The target is an archaeal PRC-barrel domain-containing protein, possibly represented here by a single domain.

Target sequence: MRAELTSLFGLNIYTNNGVYVGKLQDLVIDVEEQKVTGLAVSDINRELFDISSRGIIIPYRWVITAADIIIIRDVIQRYKKRKED

The site comprises a strand running from Gln25 to Asp30, the loop residues Val31 and Glu32, nearby Gln34, and a patch formed by the helical residues Ala3, Thr6 and Ser7 with the loop residue Phe9. The binder is a 69-residue minibinder.

Starting sequence: HRPGKKFVRVRMVFRDSSGKETVINLYFIIDPSKEEEHMRLVPEMALEFAEQLSEKFGELLSMELTPEN

In silico complex, binder last:
């Protein structure tokens, strides 16, 4: 565990195209690998996600950079193309 | 989703100097074939996080470990 990951709690998450995704709420950790593998995201952008849950888990491998905000790869648009809302 | 995976939630409550409480959950994925080994690691890993989180969110008031699967 590194201190940098704990500084991410509460940060807003955007795609690299500037689309708001949500806010980091919790972490998902793989014990075998001893690594963070997922981000539990709250306050999700409902224009981006048409789901009944209040949050989502995104893979940590999608993170491009993390400082004052978290930027993830723009793969969500491809996932959401089938939702015409 | 990952068949054959088990989750353990560690729920922590922090209180800062103003009295604001923050709830943080850590979700640990464990391999059921190594459950005893992984279950021993979970509290150790969680306490490392709790110490660091305390710098941002205040004093740790409680830590509760709950198997989810």

Below, target residues are always marked as such, and all others belong to the binder. Its second strand pairs with the target strand through backbone hydrogen bonds, while its first helix stretches from target Glu32 to target Phe9. All structures and outcomes are computed, so statements about binding are predictions from a modelled interface, not measurements. Each variant is built on and compared with the current lead, initially the starting design.

The first variant combines Ile29Val in the second strand with Met45Ser and Leu53Met in the helix, and predicted affinity decreases sharply. The original side chains rest against target Val28, target Val31 and Gln34, and target Thr6 and Phe9, respectively. Reduced hydrophobic packing is a plausible cause, but the variant cannot be placed reliably on the target.

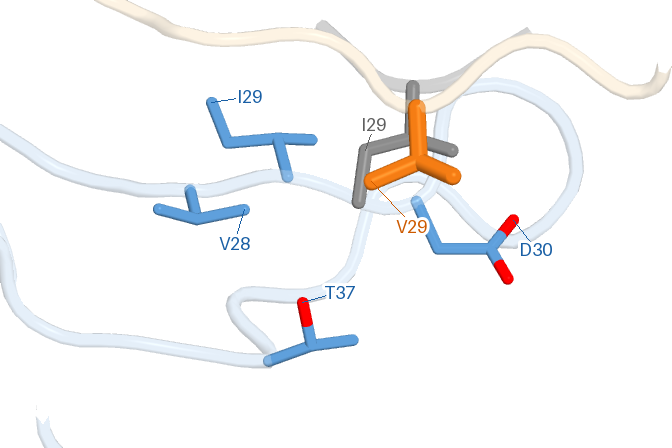
Ile29Val is shown with target Val28, Ile29, Asp30 and Thr37, with the old side chain gray, the new one orange and target residues blue. In every panel, a dashed line is a polar contact in that particular model; the text follows the consensus of the predictions, so the two can differ.

With Lys34Arg, Met45Phe and Phe49Tyr, the modelled interaction gets weaker. Arg34 preserves the loop's salt bridge to target Glu32, and Phe45 keeps the methionine's partners. Tyr49, however, retains target Ile29 while losing target Thr6 and Leu27, suggesting that a hydroxyl fits poorly on this largely nonpolar surface.

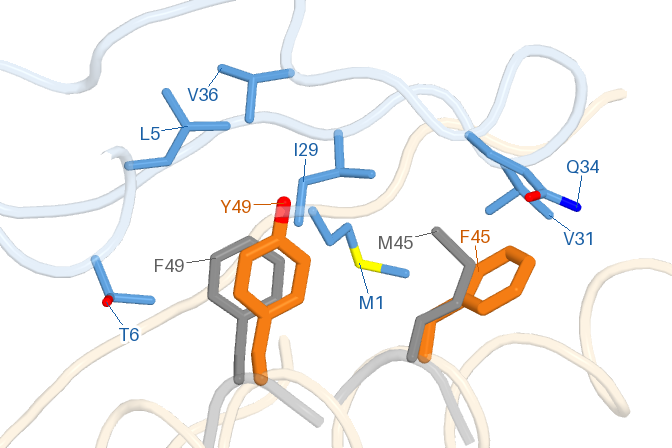
Phe49Tyr and Met45Phe are shown with target Thr6, Ile29, Val31 and Gln34.

Tyr27Arg, Phe49Met and Leu53Ser together leave predicted affinity about the same. On the strand, Arg27 replaces packing against target Asp26 and Val28 with a salt bridge to that aspartate. Met49 makes only glancing contacts, and Ser53 loses target Phe9, which Leu26 now reaches. Gains may offset losses, and the current lead is retained.

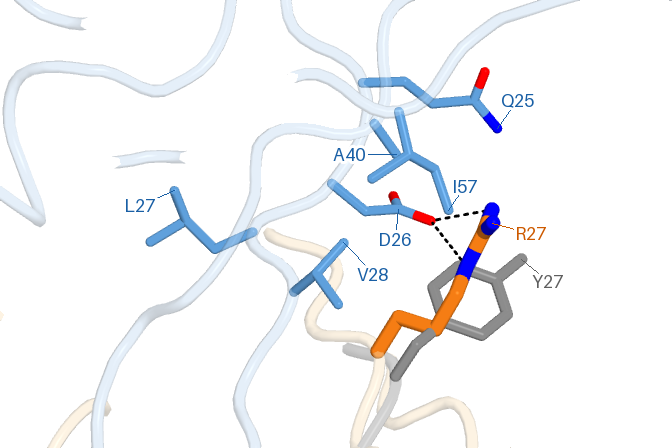
Tyr27Arg is shown with target Asp26, Leu27 and Val28.

The combination of Ile29Val, His38Ser and Phe57Val is expected to reduce affinity. Val29 maintains strand pairing but no longer packs against target Val28. In the helix, Ser38 loses the hydrogen bond to target Glu32, and Val57 loses target Phe9. The Lys34 salt bridge also disappears, so the cost may be spread widely.

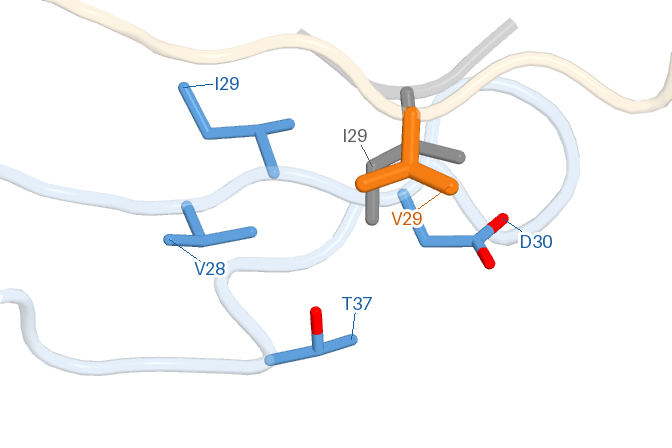
Ile29Val appears beside target Val28, Ile29 and Asp30.

For the helix mutations Met45Ile, Leu47Glu and Lys56Arg, the predicted effect is positive, and this variant becomes the current lead. Where lysine bonds to the backbone of target Ser7 alone, arginine, with more hydrogen-bond donors, reaches that of target Thr6, Ser7 and Phe9. Ile45 keeps target Gln34 but loses target Val31, and Glu47 has no stable partner. Asn25 also gains bonds to target Asp26 and Leu27. The added hydrogen bonds probably help, although no mutation is isolated.

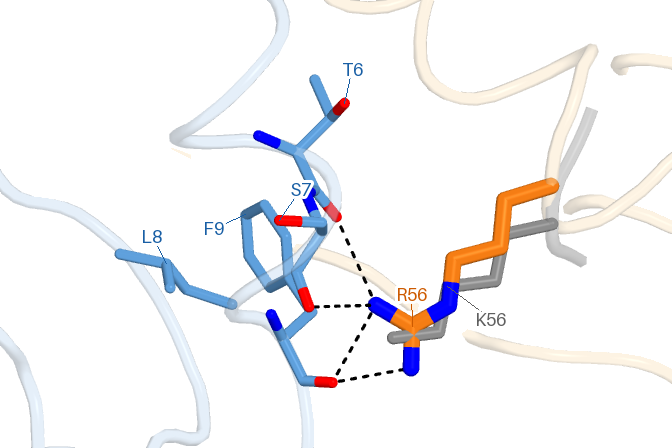
Lys56Arg is shown with target Thr6, Ser7, Leu8 and Phe9.

The variant carrying Lys34Asn, Leu41Ser and Arg56Tyr is far inferior by the score. It removes the charge that pairs with target Glu32, a helix leucine lying against target Val31, and the arginine that bonds to the target backbone. Any of these could matter, and no dependable binding arrangement emerges to distinguish them.

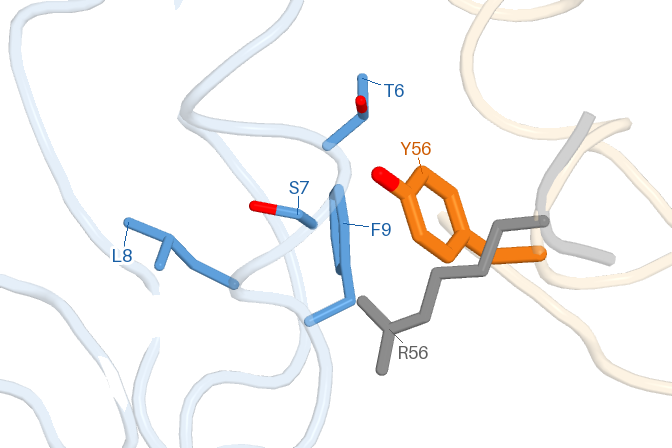
Arg56Tyr is shown with target Thr6, Ser7, Leu8 and Phe9.

After Val23Lys, Tyr27Gln and Phe57Val, predicted affinity decreases. Lys23 gives up a marginal strand contact with target Gln25, Gln27 stops packing against target Asp26, and Val57 again loses target Phe9. Asn25 also forfeits backbone bonds to target Asp26 and Leu27, which suggests looser strand pairing.

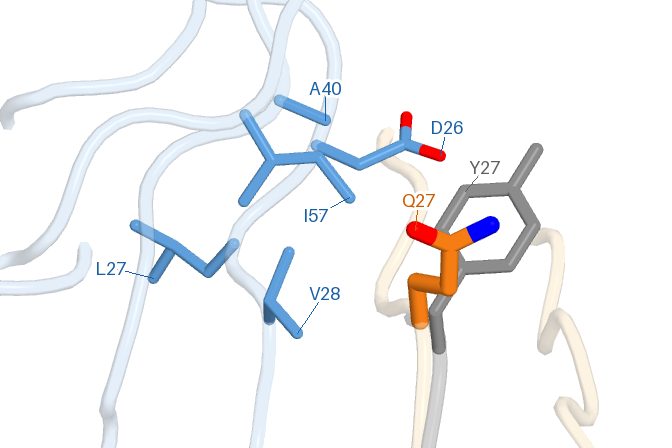
Tyr27Gln appears beside target Asp26, Leu27 and Val28.

Phe7Ile in the first strand, with Glu36Ala and Gln52Glu in the helix, is expected to enhance affinity, and all three are carried forward. Neither Ile7 nor Ala36 makes a lasting target contact. Glu52 still lies against target Ala3 and Thr6 but lacks the glutamine's hydrogen bond to the alanine's backbone. These contacts do not explain the gain.

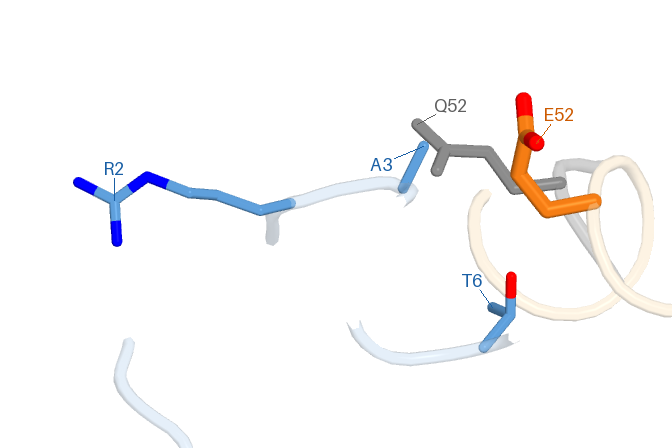
Gln52Glu is shown with target Arg2, Ala3 and Thr6.

When Tyr27Arg, Val42Ala and Glu48Arg are introduced, the modelled interaction gets much weaker. Arg27 adds a salt bridge to target Asp26, but Asn25 loses its hydrogen bonds to target Asp26 and Leu27. Helix positions 42 and 48 only graze the target, before and after. Asn25 also loses a bond in the earlier Tyr27Arg variant, so arginine may compete with it, although that neutral result suggests the other mutations or the changed background matter too.

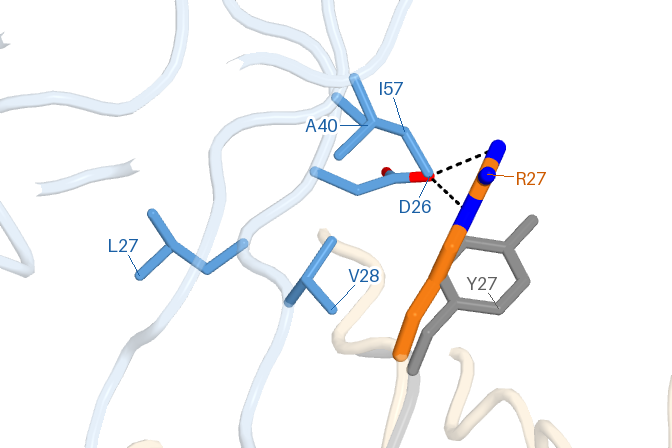
Tyr27Arg is drawn with target Asp26, Leu27 and Val28.

The predicted effect of Phe28Trp, Glu52Trp and Arg56Lys is strongly negative. In the current lead, Phe28 on the strand sits against target Ile29 and Val31, and Glu52 against target Ala3 and Thr6. Tryptophans may crowd these sites while lysine offers fewer hydrogen bonds, but the modelled complex is too uncertain to confirm this.

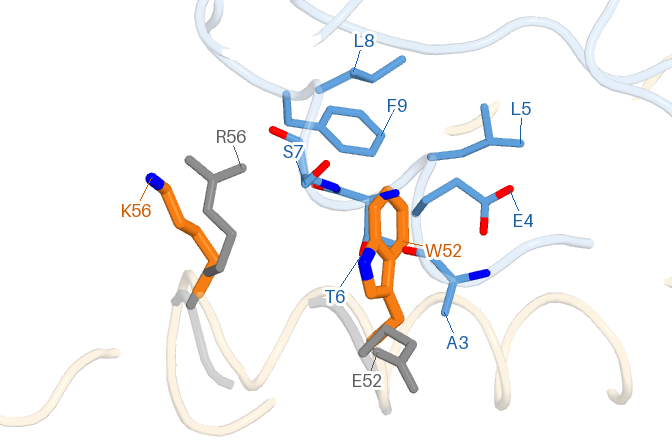
Glu52Trp and Arg56Lys are overlaid on the earlier design's pose, beside target Ala3, Thr6, Ser7 and Phe9.

With Asn25Lys, Lys34Arg and Leu53Glu, predicted affinity decreases greatly. Lys25 trades hydrogen bonds to target Asp26 for a salt bridge, and Arg34 keeps the bridge to target Glu32. Glu53 loses target Phe9, while nearby Phe49 loses target Leu27 and Ile29. A charge at position 53 may disrupt this hydrophobic cluster in a way the earlier serine does not.

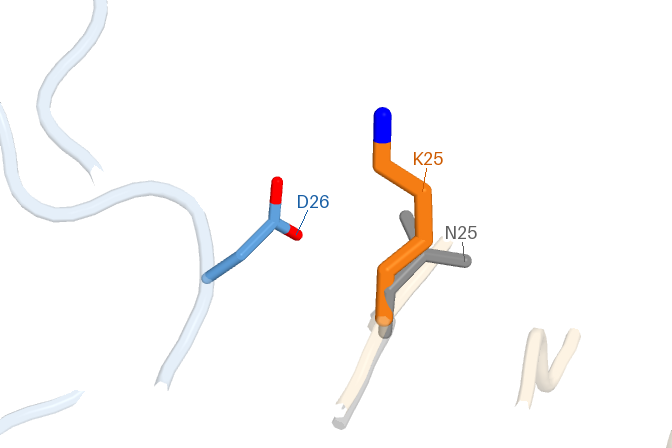
Asn25Lys is shown with target Asp26.

Restoring three starting residues through Ile45Met, Glu52Gln and Arg56Lys gives a variant that is inferior by the score. Met45 regains packing against target Val31 and Gln34, but Gln52 and Lys56 merely brush the target helix. The recovered packing apparently cannot offset losses that include the arginine's hydrogen bonds.

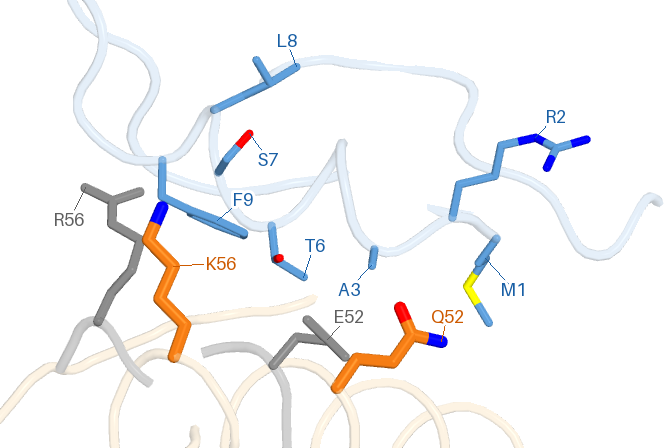
Arg56Lys and Glu52Gln appear with target Ala3, Thr6, Ser7 and Phe9.

Phe28Val, His38Gln and Glu64Pro are expected to reduce affinity substantially. The smaller Val28 scarcely reaches target Ile29 and Val31, and Gln38 loses target Glu32. The binder shifts, forming new salt bridges elsewhere while Ile30 leaves target Val31. Loss of the aromatic ring may be responsible, although Pro64, which has no stable target contact, could distort the third strand.

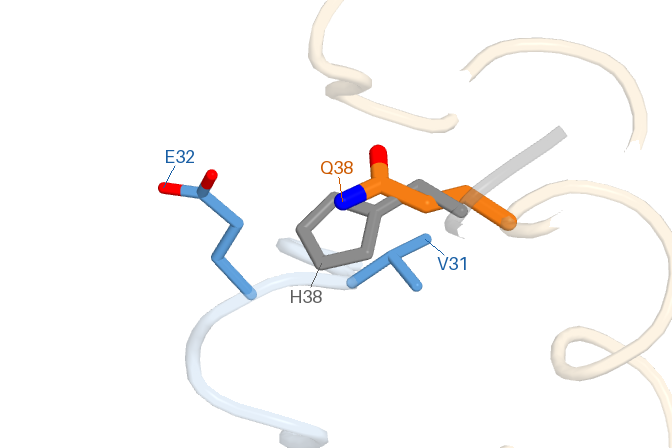
His38Gln is shown with target Val31 and Glu32.

Introducing Ile24Lys, Asn25Lys and Phe49Met makes the modelled interaction weaker. Lys24 still lies against target Phe9. Lys25 forms a salt bridge to target Asp26 but loses backbone pairing with target Leu27, a residue that Met49 also fails to pack against. The new ion pair seems insufficient compensation.

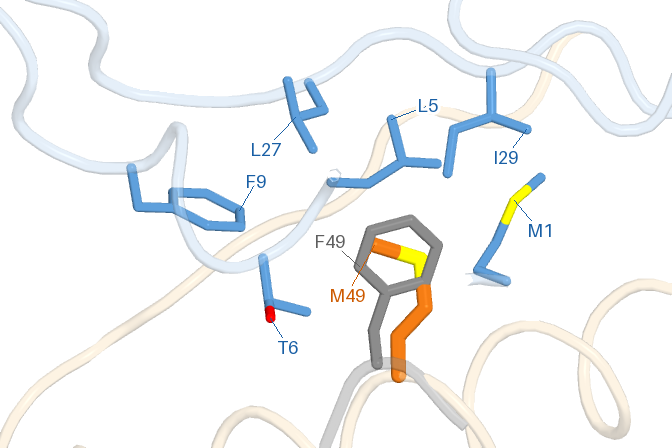
Phe49Met is drawn with target Met1, Thr6, Leu27 and Ile29.

With Asp31Asn, His38Gln and Phe57Lys, predicted affinity increases, making this variant the current lead. In the loop, Asn31 packs against and hydrogen-bonds to target Glu32, whereas the aspartate has no stable contact; replacing an acid with an amide plausibly relieves repulsion. Gln38 touches target Val31 and Glu32 without the histidine's hydrogen bond. The gain comes even though Lys57 only skims target Phe9 and Arg56 loses bonds to target Thr6 and Ser7, so the contacts explain it only partly.

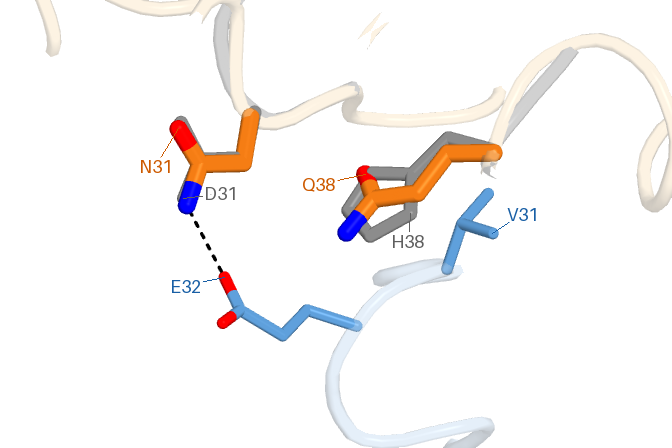
His38Gln and Asp31Asn are shown with target Val31 and Glu32.

For Ile29Asn, Ile45Met and Arg56Val, the predicted effect is negative. Asn29 preserves backbone pairing but loses target Val28, Val56 loses target Ser7, and the backbone bond from Val23 to target Gln25 disappears. Met45 gains packing against target Gln34, apparently too little to compensate.

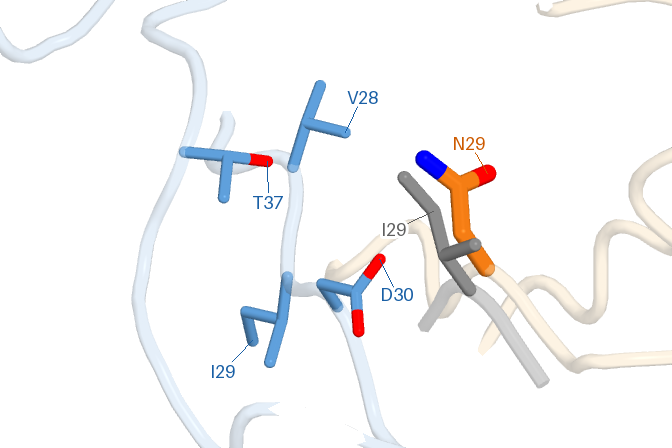
Ile29Asn appears beside target Val28, Ile29 and Asp30.

The best design therefore carries Phe7Ile, Asp31Asn, Glu36Ala, His38Gln, Met45Ile, Leu47Glu, Gln52Glu, Lys56Arg and Phe57Lys. It is far superior to the starting design by the score, and its interface is predicted with confidence.

Final sequence: HRPGKKIVRVRMVFRDSSGKETVINLYFIINPSKEAEQMRLVPEIAEEFAEELSERKGELLSMELTPEN

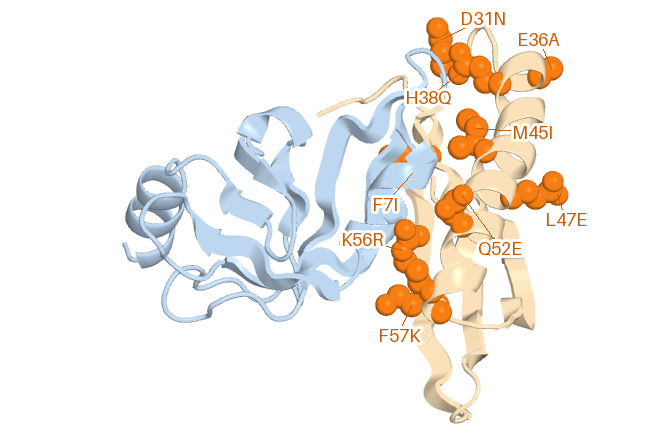
The final complex shows the target in pale blue and the binder in pale orange, with side chains that differ from the start as orange spheres.

Because the mutations come in groups, preferences at individual positions remain inferences. The predictions favor a binder strand whose backbone at positions 25, 27 and 29 pairs with target Leu27, Ile29 and Val31. Asparagine suits position 25, where it bonds to target Asp26, and tyrosine at 27 and isoleucine at 29 cover target Val28. Phe28, Leu41, Phe49 and Leu53 supply hydrophobic side chains for target Phe9, Leu27, Ile29 and Val31.

At the edges, the predictions favor arginine at 56 beside target Ser7, and a neutral amide at 31 with a positive charge at 34 around target Glu32. Histidine at 38 and an aromatic ring at 57 appear dispensable. They disfavor variants that shrink or enlarge Phe28, shorten Ile29, put tyrosine at 49 or an acid at 53, replace Arg56, or gain a salt bridge to target Asp26 at the expense of strand pairing with target Leu27.